Minibinder variants against a Leptospirillum protein

The target was the gamma-butyrobetaine hydroxylase-like N-terminal domain-containing protein from Leptospirillum.

Target sequence: MTPMPSSVKPVEGRSVLIEWQDGHSSLYENVYLREHCQCAECVHEWTGEKLISRERIPADIRPVSVSAVGNYALSIRFSDGHGTGVYSYELLRKICPCPLCKA

Starting binder sequence: QHYTARDYIAEVIRLRVDMEELVRRYGLRPGSEAYYRVTYDIVSRIANDPEVIRLAEQDGISRRQARVLARIMLQTELEDYIREYRRRQ

Structure prediction before any mutation:
Amino acid sequence: MTPMPSSVKPVEGRSVLIEWQDGHSSLYENVYLREHCQCAECVHEWTGEKLISRERIPADIRPVSVSAVGNYALSIRFSDGHGTGVYSYELLRKICPCPLCKA
Amino acid sequence: QHYTARDYIAEVIRLRVDMEELVRRYGLRPGSEAYYRVTYDIVSRIANDPEVIRLAEQDGISRRQARVLARIMLQTELEDYIREYRRRQ
């Protein structure tokens, strides 16, 4: 079953909280989301090289818009001008930083 | 519940990508040159599929975003397959 959010909310200007329909909650730091962008500007498609690093991401980065894409993804534009990221709900669930998902 | 670009891409990966052949015959490993070249080729074929293009427009995503989606989906599935394959070795 495809994971489905029940809500997506900013938290304290530093994080995004996703509550999932199965009752799970995921709290993602804004820097963490930005670092995990999979677009062609962030991951070199031919070599697989990660083109973005945490040190180049502003500490105060934030999403400036978050839009649902169909029933399977979020499109996120960030305050550094980066707007090409698509985050499938499956990806978001896979990268959830909580201890249960990391175990 | 509308049929989406994601639904179609998942079906193409399930029906038209032989994970066993890619891993066993070509020795694919995440991080290897072969892994990225093979997945790049498959993703390109998926992203240029007229049905993916049509469904992406219907979903409200760009062709670039649909390509990224296809890559995430293929690499995730292949990485999971490789991990399971090696666990059984």
């Amino acid at each position: 079953m495809t994971p489905m959010p029940s809500s997506v909310k900013p938290v304290e200007g530093r994080s995004v909280l996703i509550e999932w329909q199965d009752g799970h909650s995921s709290l993602y730091e804004n820097v963490y989301l930005r670092e995990h962008c999979q677009c062609a500007e962030c991951v070199h498609e031919w070599t697989g090289e990660k083109l973005i690093s945490r040190e180049r991401i502003p500490a105060d980065i934030r999403p400036v818009s978050v839009s649902a894409v169909g029933n399977y993804a979020l499109s996120i534009r960030f305050s550094d001008g980066h707007g090409t990221g698509v985050y499938s709900y499956e990806l978001l669930r896979k990268i959830c930083p909580c201890p249960l998902c990391k175990a | 519940q509308h049929y989406t670009a994601r639904d179609y891409i998942a079906e193409v990966i399930r029906l038209r990508v032989d994970m066993e052949e890619l891993v066993r015959r070509y020795g694919l490993r995440p991080g290897s040159e072969a892994y990225y070249r093979v997945t790049y080729d498959i993703v390109s074929r998926i992203a240029n599929d007229p049905e993916v293009i049509r469904l992406a427009e219907q979903d409200g995503i760009s062709r670039r975003q649909a390509r990224v989606l296809a890559r995430i989906m293929l690499q995730t599935e292949l990485e999971d397959y490789i991990r399971e394959y090696r666990r059984r070795q």

All structures and outcomes here were predicted, and none was measured.

Step 1. The starting binder received R6M and R37Y. Its Arg6, in helix 1, had lain against target Tyr72 and formed a salt bridge with target Glu90, while its Arg37, in helix 3, had rested on target Trp46. With these mutations, the complex was predicted to be less stable, and the start remained the running best. Met6 kept the Tyr72 contact but could not pair with Glu90, and Tyr37 found no steady partner. Binder Leu69 gained contacts with target Val86 and Ser88, while binder Arg71 lost its salt bridge to target Glu45. The lost interactions probably outweighed the added packing.

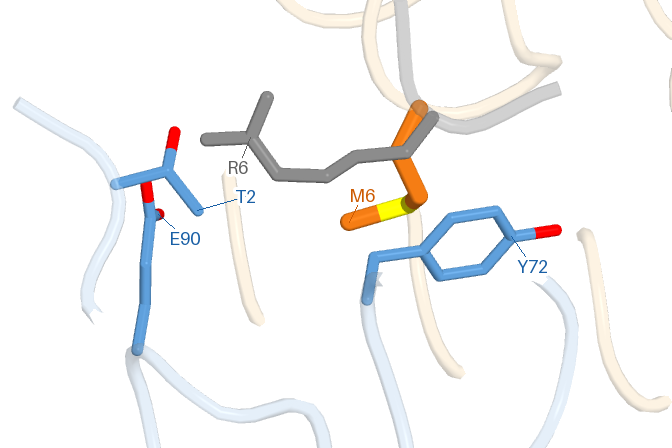
R6M, with the old side chain in gray, the new one in orange, and target Thr2, Tyr72 and Glu90 in blue. Only one of the repeated predictions is pictured each time, with dashes for its possible hydrogen bonds; the description keeps to bonds found in a majority of the models.

Step 2. R6Y and R64A were made in the starting binder, replacing Arg6 beside target Tyr72 and Glu90, and Arg64, which had formed a salt bridge from helix 5 to target Glu41. The predicted binding verdict was favorable, and this variant became the running best. Tyr6 lay against Tyr72 and hydrogen-bonded to Glu90, whereas Ala64 made no lasting contact. Tyrosine plausibly suited both neighbors, offering a ring to one and a hydroxyl to the other, although neither mutation was tested alone.

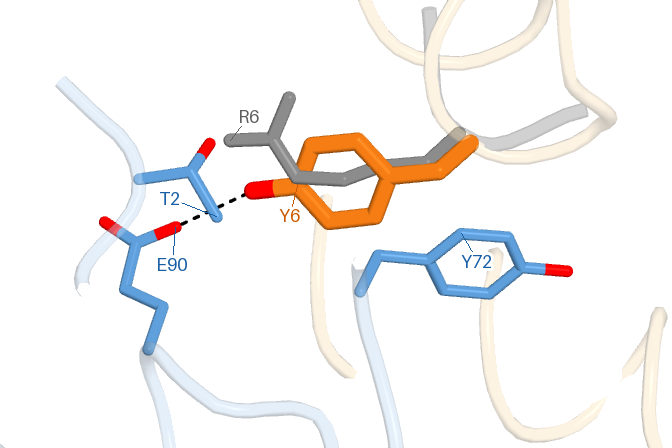
R6Y beside target Thr2, Tyr72 and Glu90.

Step 3. R67N and R71Q changed binder helix 5. Both arginines had contacted target Glu45 and paired with its charge, and Arg71 had also touched target Val43 and hydrogen-bonded to the backbone of target Gln38. The variant's modelled grip loosened sharply, so it was set aside. The binder could no longer be placed reliably on the target. The shorter, neutral amides probably lacked the reach and charge that suited the area around Glu45.

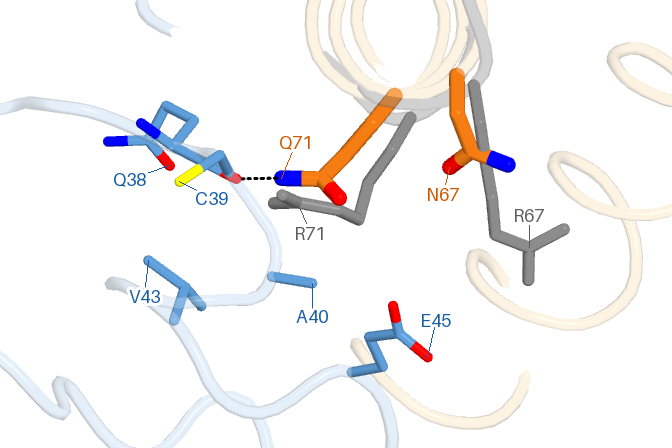
R67N and R71Q with target Gln38, Cys39, Ala40, Val43 and Glu45.

Step 4. D59H was combined with R71Q. Binder Asp59, in helix 4, had touched and hydrogen-bonded to target Tyr72, and binder Arg71 had engaged target Gln38, Val43 and Glu45. Given this pair, the complex was expected to be far less stable, and the running best stood. No dependable arrangement emerged from which to read contacts. The mutation shared with step 3 cast suspicion on the loss of Arg71, without clearing His59.

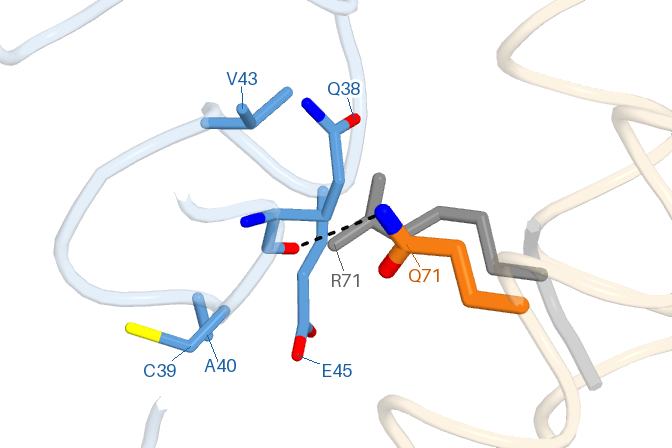
R71Q near target Gln38, Val43 and Glu45.

Step 5. R37Y and R71Y put tyrosines in place of the binder arginines that had met target Trp46 and target Gln38, Val43 and Glu45, respectively. The computed verdict on binding was strongly unfavorable, and neither was kept. The binder's position on the target was left uncertain. A rigid, neutral ring presumably could not reproduce the flexible reach and charged tip of Arg71, though Tyr37 may have added to the cost.

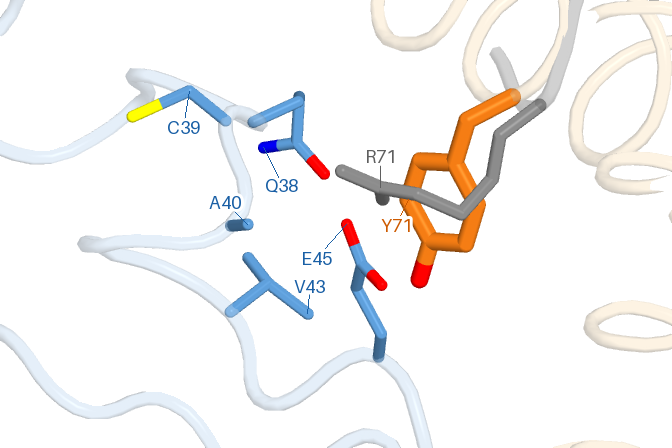
R71Y alongside target Gln38, Val43 and Glu45.

Step 6. Q65N and R67Y were introduced in helix 5. Binder Gln65 had only brushed target Ser75 and the stretch from Gly83 to Val86, while binder Arg67 had paired with target Glu45. The predicted grip loosened greatly, leaving the running best unchanged. No trustworthy bound structure was obtained, even with Arg71 present. Removing the charge opposite Glu45 was a likely cause, but shortening residue 65 could also have mattered.

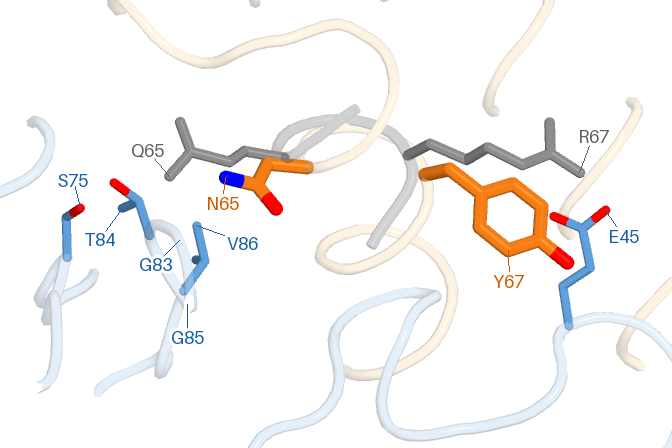
Q65N and R67Y with target Glu45, Ser75 and Gly83 through Val86.

Step 7. Y6W and Y36D replaced two binder tyrosines. Tyr6 had touched target Tyr72 and hydrogen-bonded to target Glu90, and Tyr36, in helix 3, had covered target loop residues Thr47 and Gly48. Once the binder acquired both, the modelled complex was less stable, and they were dropped. Trp6 spread across target Tyr72, Ser88 and Glu90 without the hydrogen bond, and Asp36 met target Trp46 instead of its former partners. Binder Leu69 gained target Val86, and binder Arg71 lost its salt bridge to target Glu45. The larger ring apparently did not make up for these losses.

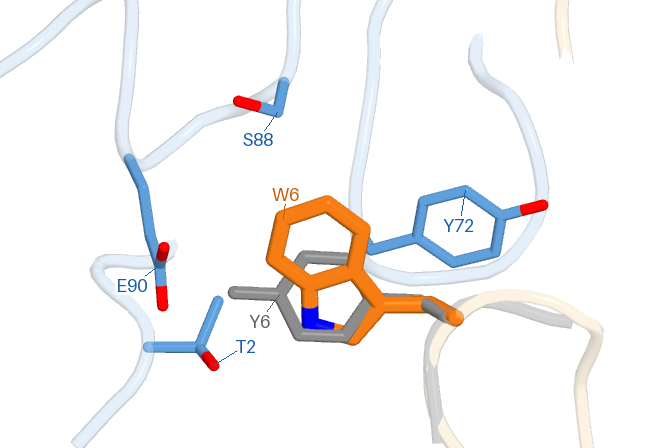
Y6W among target Thr2, Tyr72, Ser88 and Glu90.

Step 8. The mutations were I61L and T76S. Binder Ile61, in the loop before helix 5, had leaned on target Val69, and binder Thr76, within that helix, had grazed target Lys94. For this pair the predicted binding verdict was favorable, and both joined R6Y and R64A in the running best. Leu61 reached target Tyr72 as well as Val69, and Ser76 hydrogen-bonded to Lys94. Leucine, which branches farther from the backbone, may have fitted the two strand residues better, and serine may have oriented its hydroxyl more freely. Either could have supplied the gain.

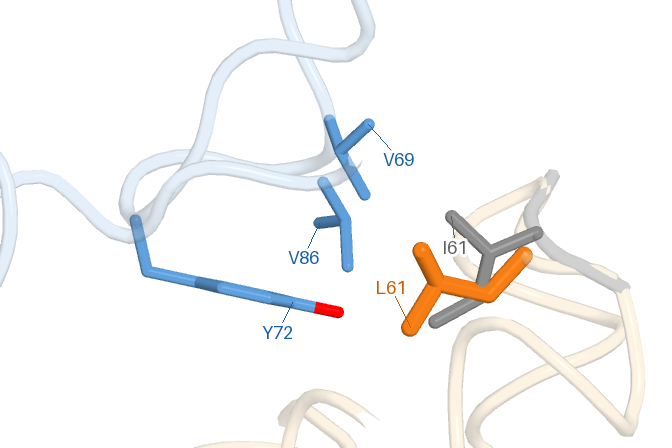
I61L next to target Val69, Tyr72 and Val86.

Step 9. A5V and Y35F were made in helices 1 and 3. Binder Ala5 had made glancing contact with target Tyr72, and binder Tyr35 had no regular partner on the target. The variant's computed grip tightened, and both mutations were carried into the running best. Val5 still only skimmed Tyr72, and Phe35 made no steady target contact, so the contacts did not explain the improvement.

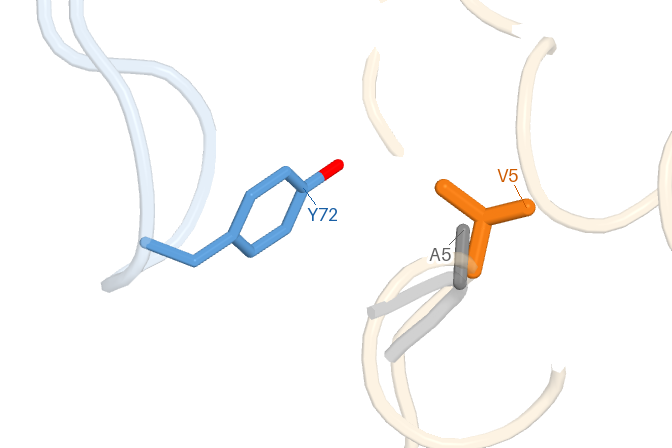
A5V beside target Tyr72.

Step 10. Y6F and L69M altered two binder residues that had lain against target Tyr72: Tyr6, which had also hydrogen-bonded to target Glu90, and Leu69 in helix 5. With both in place, the complex was predicted to be less stable, so the running best was retained. Phe6 touched Tyr72 and Glu90, Met69 touched Tyr72 and target Ser88, and binder Val68 gained target Val86. Since packing was extended, the missing hydroxyl at position 6 was a plausible cause, though the flexibility of methionine might also have carried a cost.

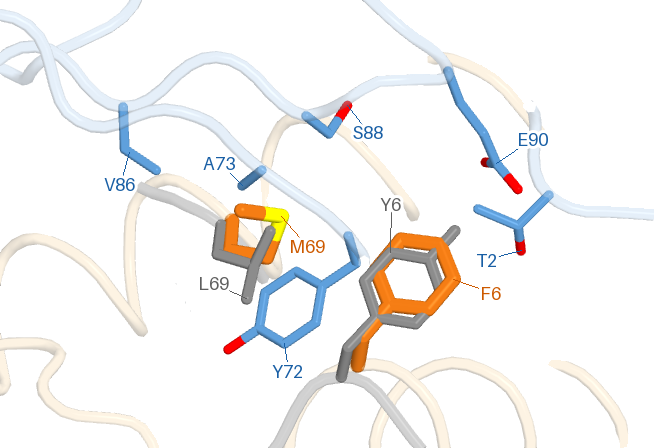
Y6F and L69M with target Tyr72, Val86, Ser88 and Glu90.

Step 11. Y36N and R37Y changed neighbors in helix 3, where binder Tyr36 had covered target Thr47 and Gly48 and binder Arg37 had lain along target Trp46. The modelled binding verdict was strongly unfavorable, and the pair was discarded. Asn36 touched Thr47 and hydrogen-bonded to its backbone but no longer covered Gly48, while Tyr37 kept contact with Trp46. Binder Arg67 also stopped packing against target Glu45. A small polar group seemed a poor exchange for a broad ring on this loop.

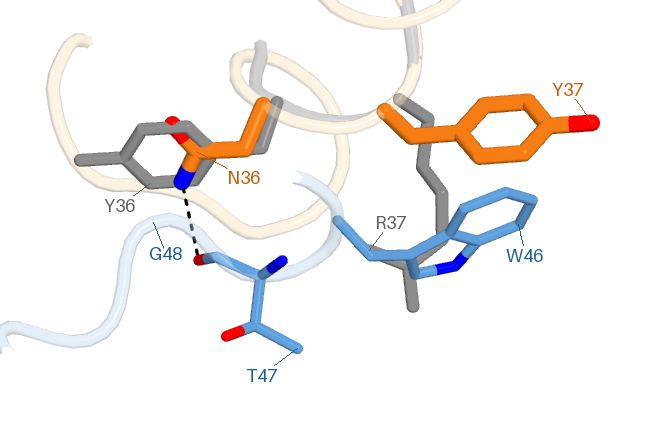
Y36N and R37Y facing target Trp46, Thr47 and Gly48.

Step 12. Y36R was paired with the reversion S76T. Binder Tyr36 had rested on target Thr47 and Gly48, and binder Ser76 had hydrogen-bonded to target Lys94. The grip was predicted to loosen considerably, and the running best stayed. Arg36 retained both loop contacts and hydrogen-bonded to the Thr47 backbone, but Thr76 scarcely reached Lys94, and binder Arg67 lost its packing with target Glu45. The cost may have come from the missing Lys94 bond, a changed fit along the loop, or both.

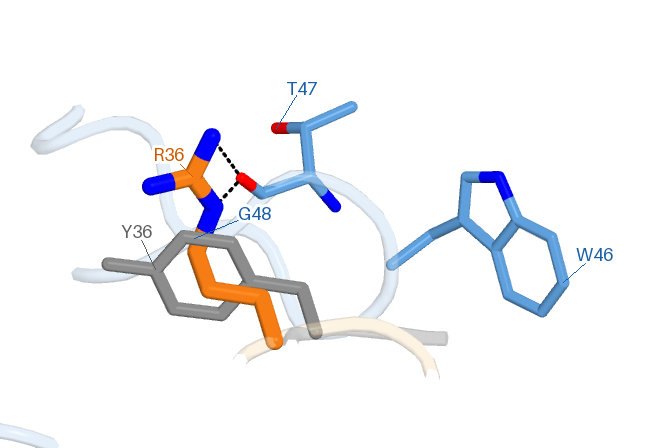
Y36R with target Trp46, Thr47 and Gly48.

Step 13. R37G and D59E replaced binder Arg37, which had contacted target Trp46, and binder Asp59, which had touched and hydrogen-bonded to target Tyr72. The complex carrying them was computed to be less stable, and neither was adopted. Glu59 preserved both interactions with Tyr72, while Gly37 hardly met Trp46. Glycine was the likelier culprit, since it removed the side chain beside the indole and tends to destabilize helices.

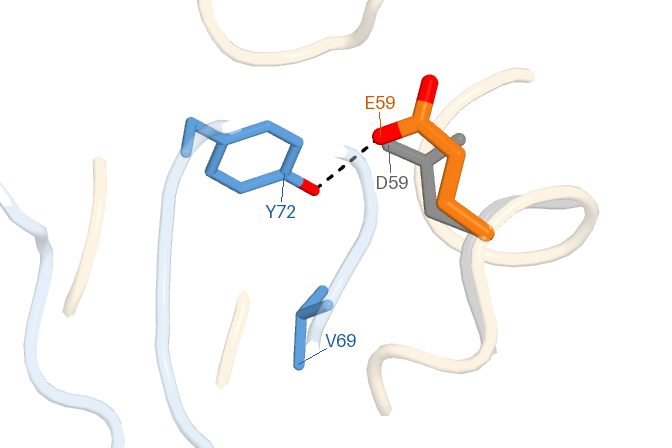
D59E near target Val69 and Tyr72.

Step 14. R37Q and Y40F were made in helix 3. Binder Arg37 and Tyr40 had both contacted target Trp46, with Tyr40 also reaching target Glu45. Here the predicted binding verdict was about neutral, and the running best was left as it was. Gln37 and Phe40 maintained the same contacts. Unless opposing effects cancelled, neither the charge at position 37 nor the hydroxyl at position 40 contributed much.

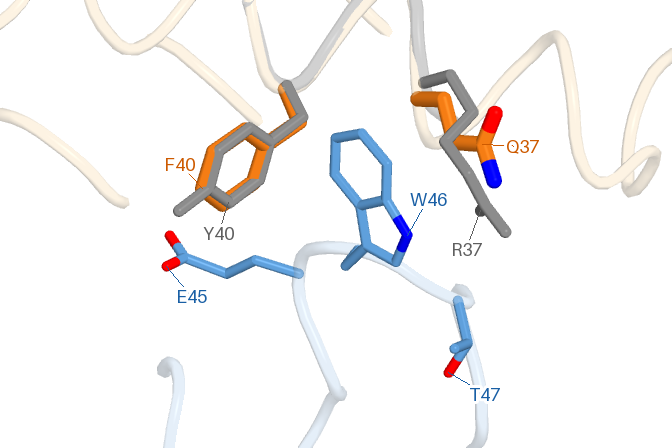
R37Q and Y40F beside target Glu45, Trp46 and Thr47.

Step 15. R71E and I72M changed adjacent residues of helix 5. In the running best, binder Arg71 had hydrogen-bonded to the target Gln38 backbone and touched target Val43, while binder Ile72 had sat against target Gln38 and Leu91. The variant's modelled grip loosened markedly, and it was not pursued. Glu71 only grazed Gln38 and target Glu45, and Met72 exchanged Leu91 for target Val86. Binder Glu79 gained a salt bridge to target Lys94, but binder Arg67 lost its packing against Glu45. Glutamate could not donate the backbone hydrogen bond and was probably repelled by Glu45, though Met72 may have shared the blame.

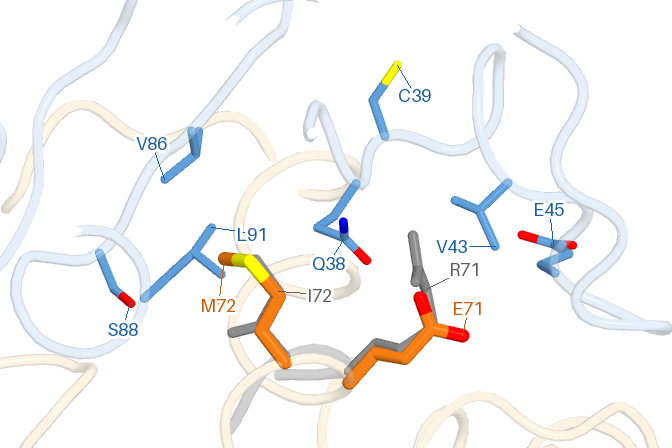
R71E and I72M among target Gln38, Val43, Glu45, Val86 and Leu91.

Step 16. D41G accompanied L61Q. Binder Asp41, in helix 3, had lightly touched target Trp46, and binder Leu61 had nestled against target Val69 and Tyr72. With these mutations, the complex was expected to be much less stable, so both were dropped. Gly41 had no steady target contact. Gln61 kept both partners and added a hydrogen bond to Tyr72, and binder Val5 settled against the same ring. The contacts alone did not account for the decline; a polar amide in a hydrophobic spot or a glycine in the helix might have been responsible.

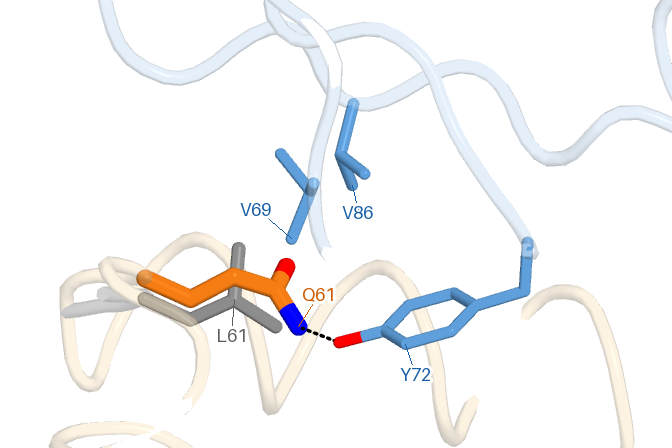
L61Q with target Val69, Tyr72 and Val86.

Step 17. Y6Q and L69F replaced binder Tyr6 and Leu69, which had both touched target Tyr72, with Tyr6 also hydrogen-bonding to target Glu90. The computed verdict on binding was heavily unfavorable, and the running best held. Gln6 stayed against Tyr72 but formed no bond to Glu90. Phe69 touched Tyr72 and target Ser88, while binder Ile72 lost target Leu91. The bulkier ring may have shifted helix 5, compounding the loss at position 6.

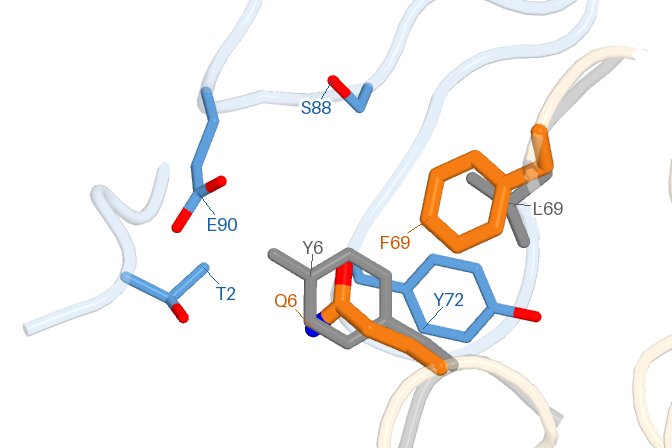
Y6Q and L69F near target Thr2, Tyr72, Ser88 and Glu90.

Step 18. Y36N was combined with R71Y. Binder Tyr36 had covered target Thr47 and Gly48, and binder Arg71 had engaged target Val43 and the backbone of target Gln38. The predicted grip loosened greatly, and the variant was set aside. Asn36 touched both loop residues and hydrogen-bonded to the Thr47 backbone. Tyr71 leaned on Gln38 without the hydrogen bond or the Val43 contact, and binder Arg67 lost its packing with target Glu45. Both mutations had appeared in other poorly performing pairs, so each probably contributed.

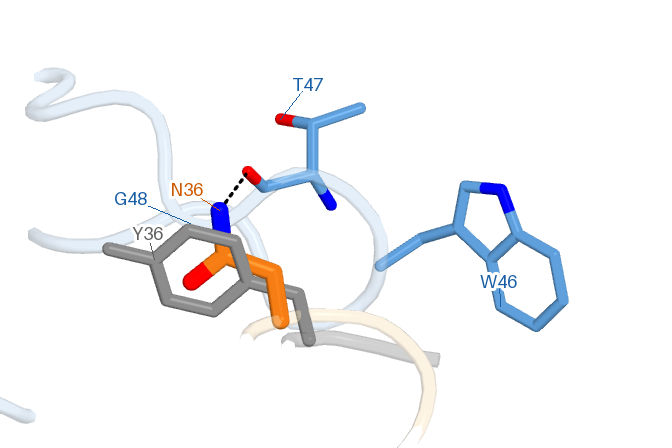
Y36N alongside target Trp46, Thr47 and Gly48.

The best design overall came from step 9 and carried A5V, R6Y, Y35F, I61L, R64A and T76S. It was predicted to bind far better than the start, with a confidently modelled interface.

Final binder sequence: QHYTVYDYIAEVIRLRVDMEELVRRYGLRPGSEAFYRVTYDIVSRIANDPEVIRLAEQDGLSRAQARVLARIMLQSELEDYIREYRRRQ

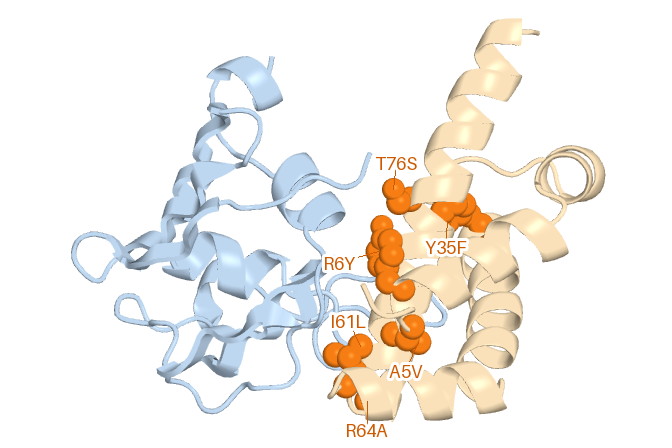
The whole final complex, with the target in pale blue, the binder in pale orange and the side chains that differ from the start as orange spheres.

Around target Tyr72, the predictions favored a tyrosine at binder position 6, whose ring met Tyr72 while its hydroxyl reached target Glu90. Binder Thr4, Leu61 and Leu69 also lined that ring, and an acidic residue at position 59 hydrogen-bonded to it. Along helix 5, they favored binder Arg67 opposite target Glu45, Arg71 at target Val43 and the Gln38 backbone, aliphatic Val68 and Ile72 against target Gln38, Cys39 and Leu91, and Ser76 beside target Lys94. On the target loop from Glu45 to Gly48, they favored binder Tyr36, and accepted arginine or glutamine at position 37 and tyrosine or phenylalanine at position 40.

The predictions disfavored variants that replaced binder Arg67 or Arg71, gave up the tyrosine at position 6 or 36, put glycine in helix 3, or exchanged Leu61 for glutamine or Leu69 for methionine or phenylalanine. Added contacts or hydrogen bonds often accompanied weaker predicted binding. Because every step changed two residues, each single-position preference remained an inference.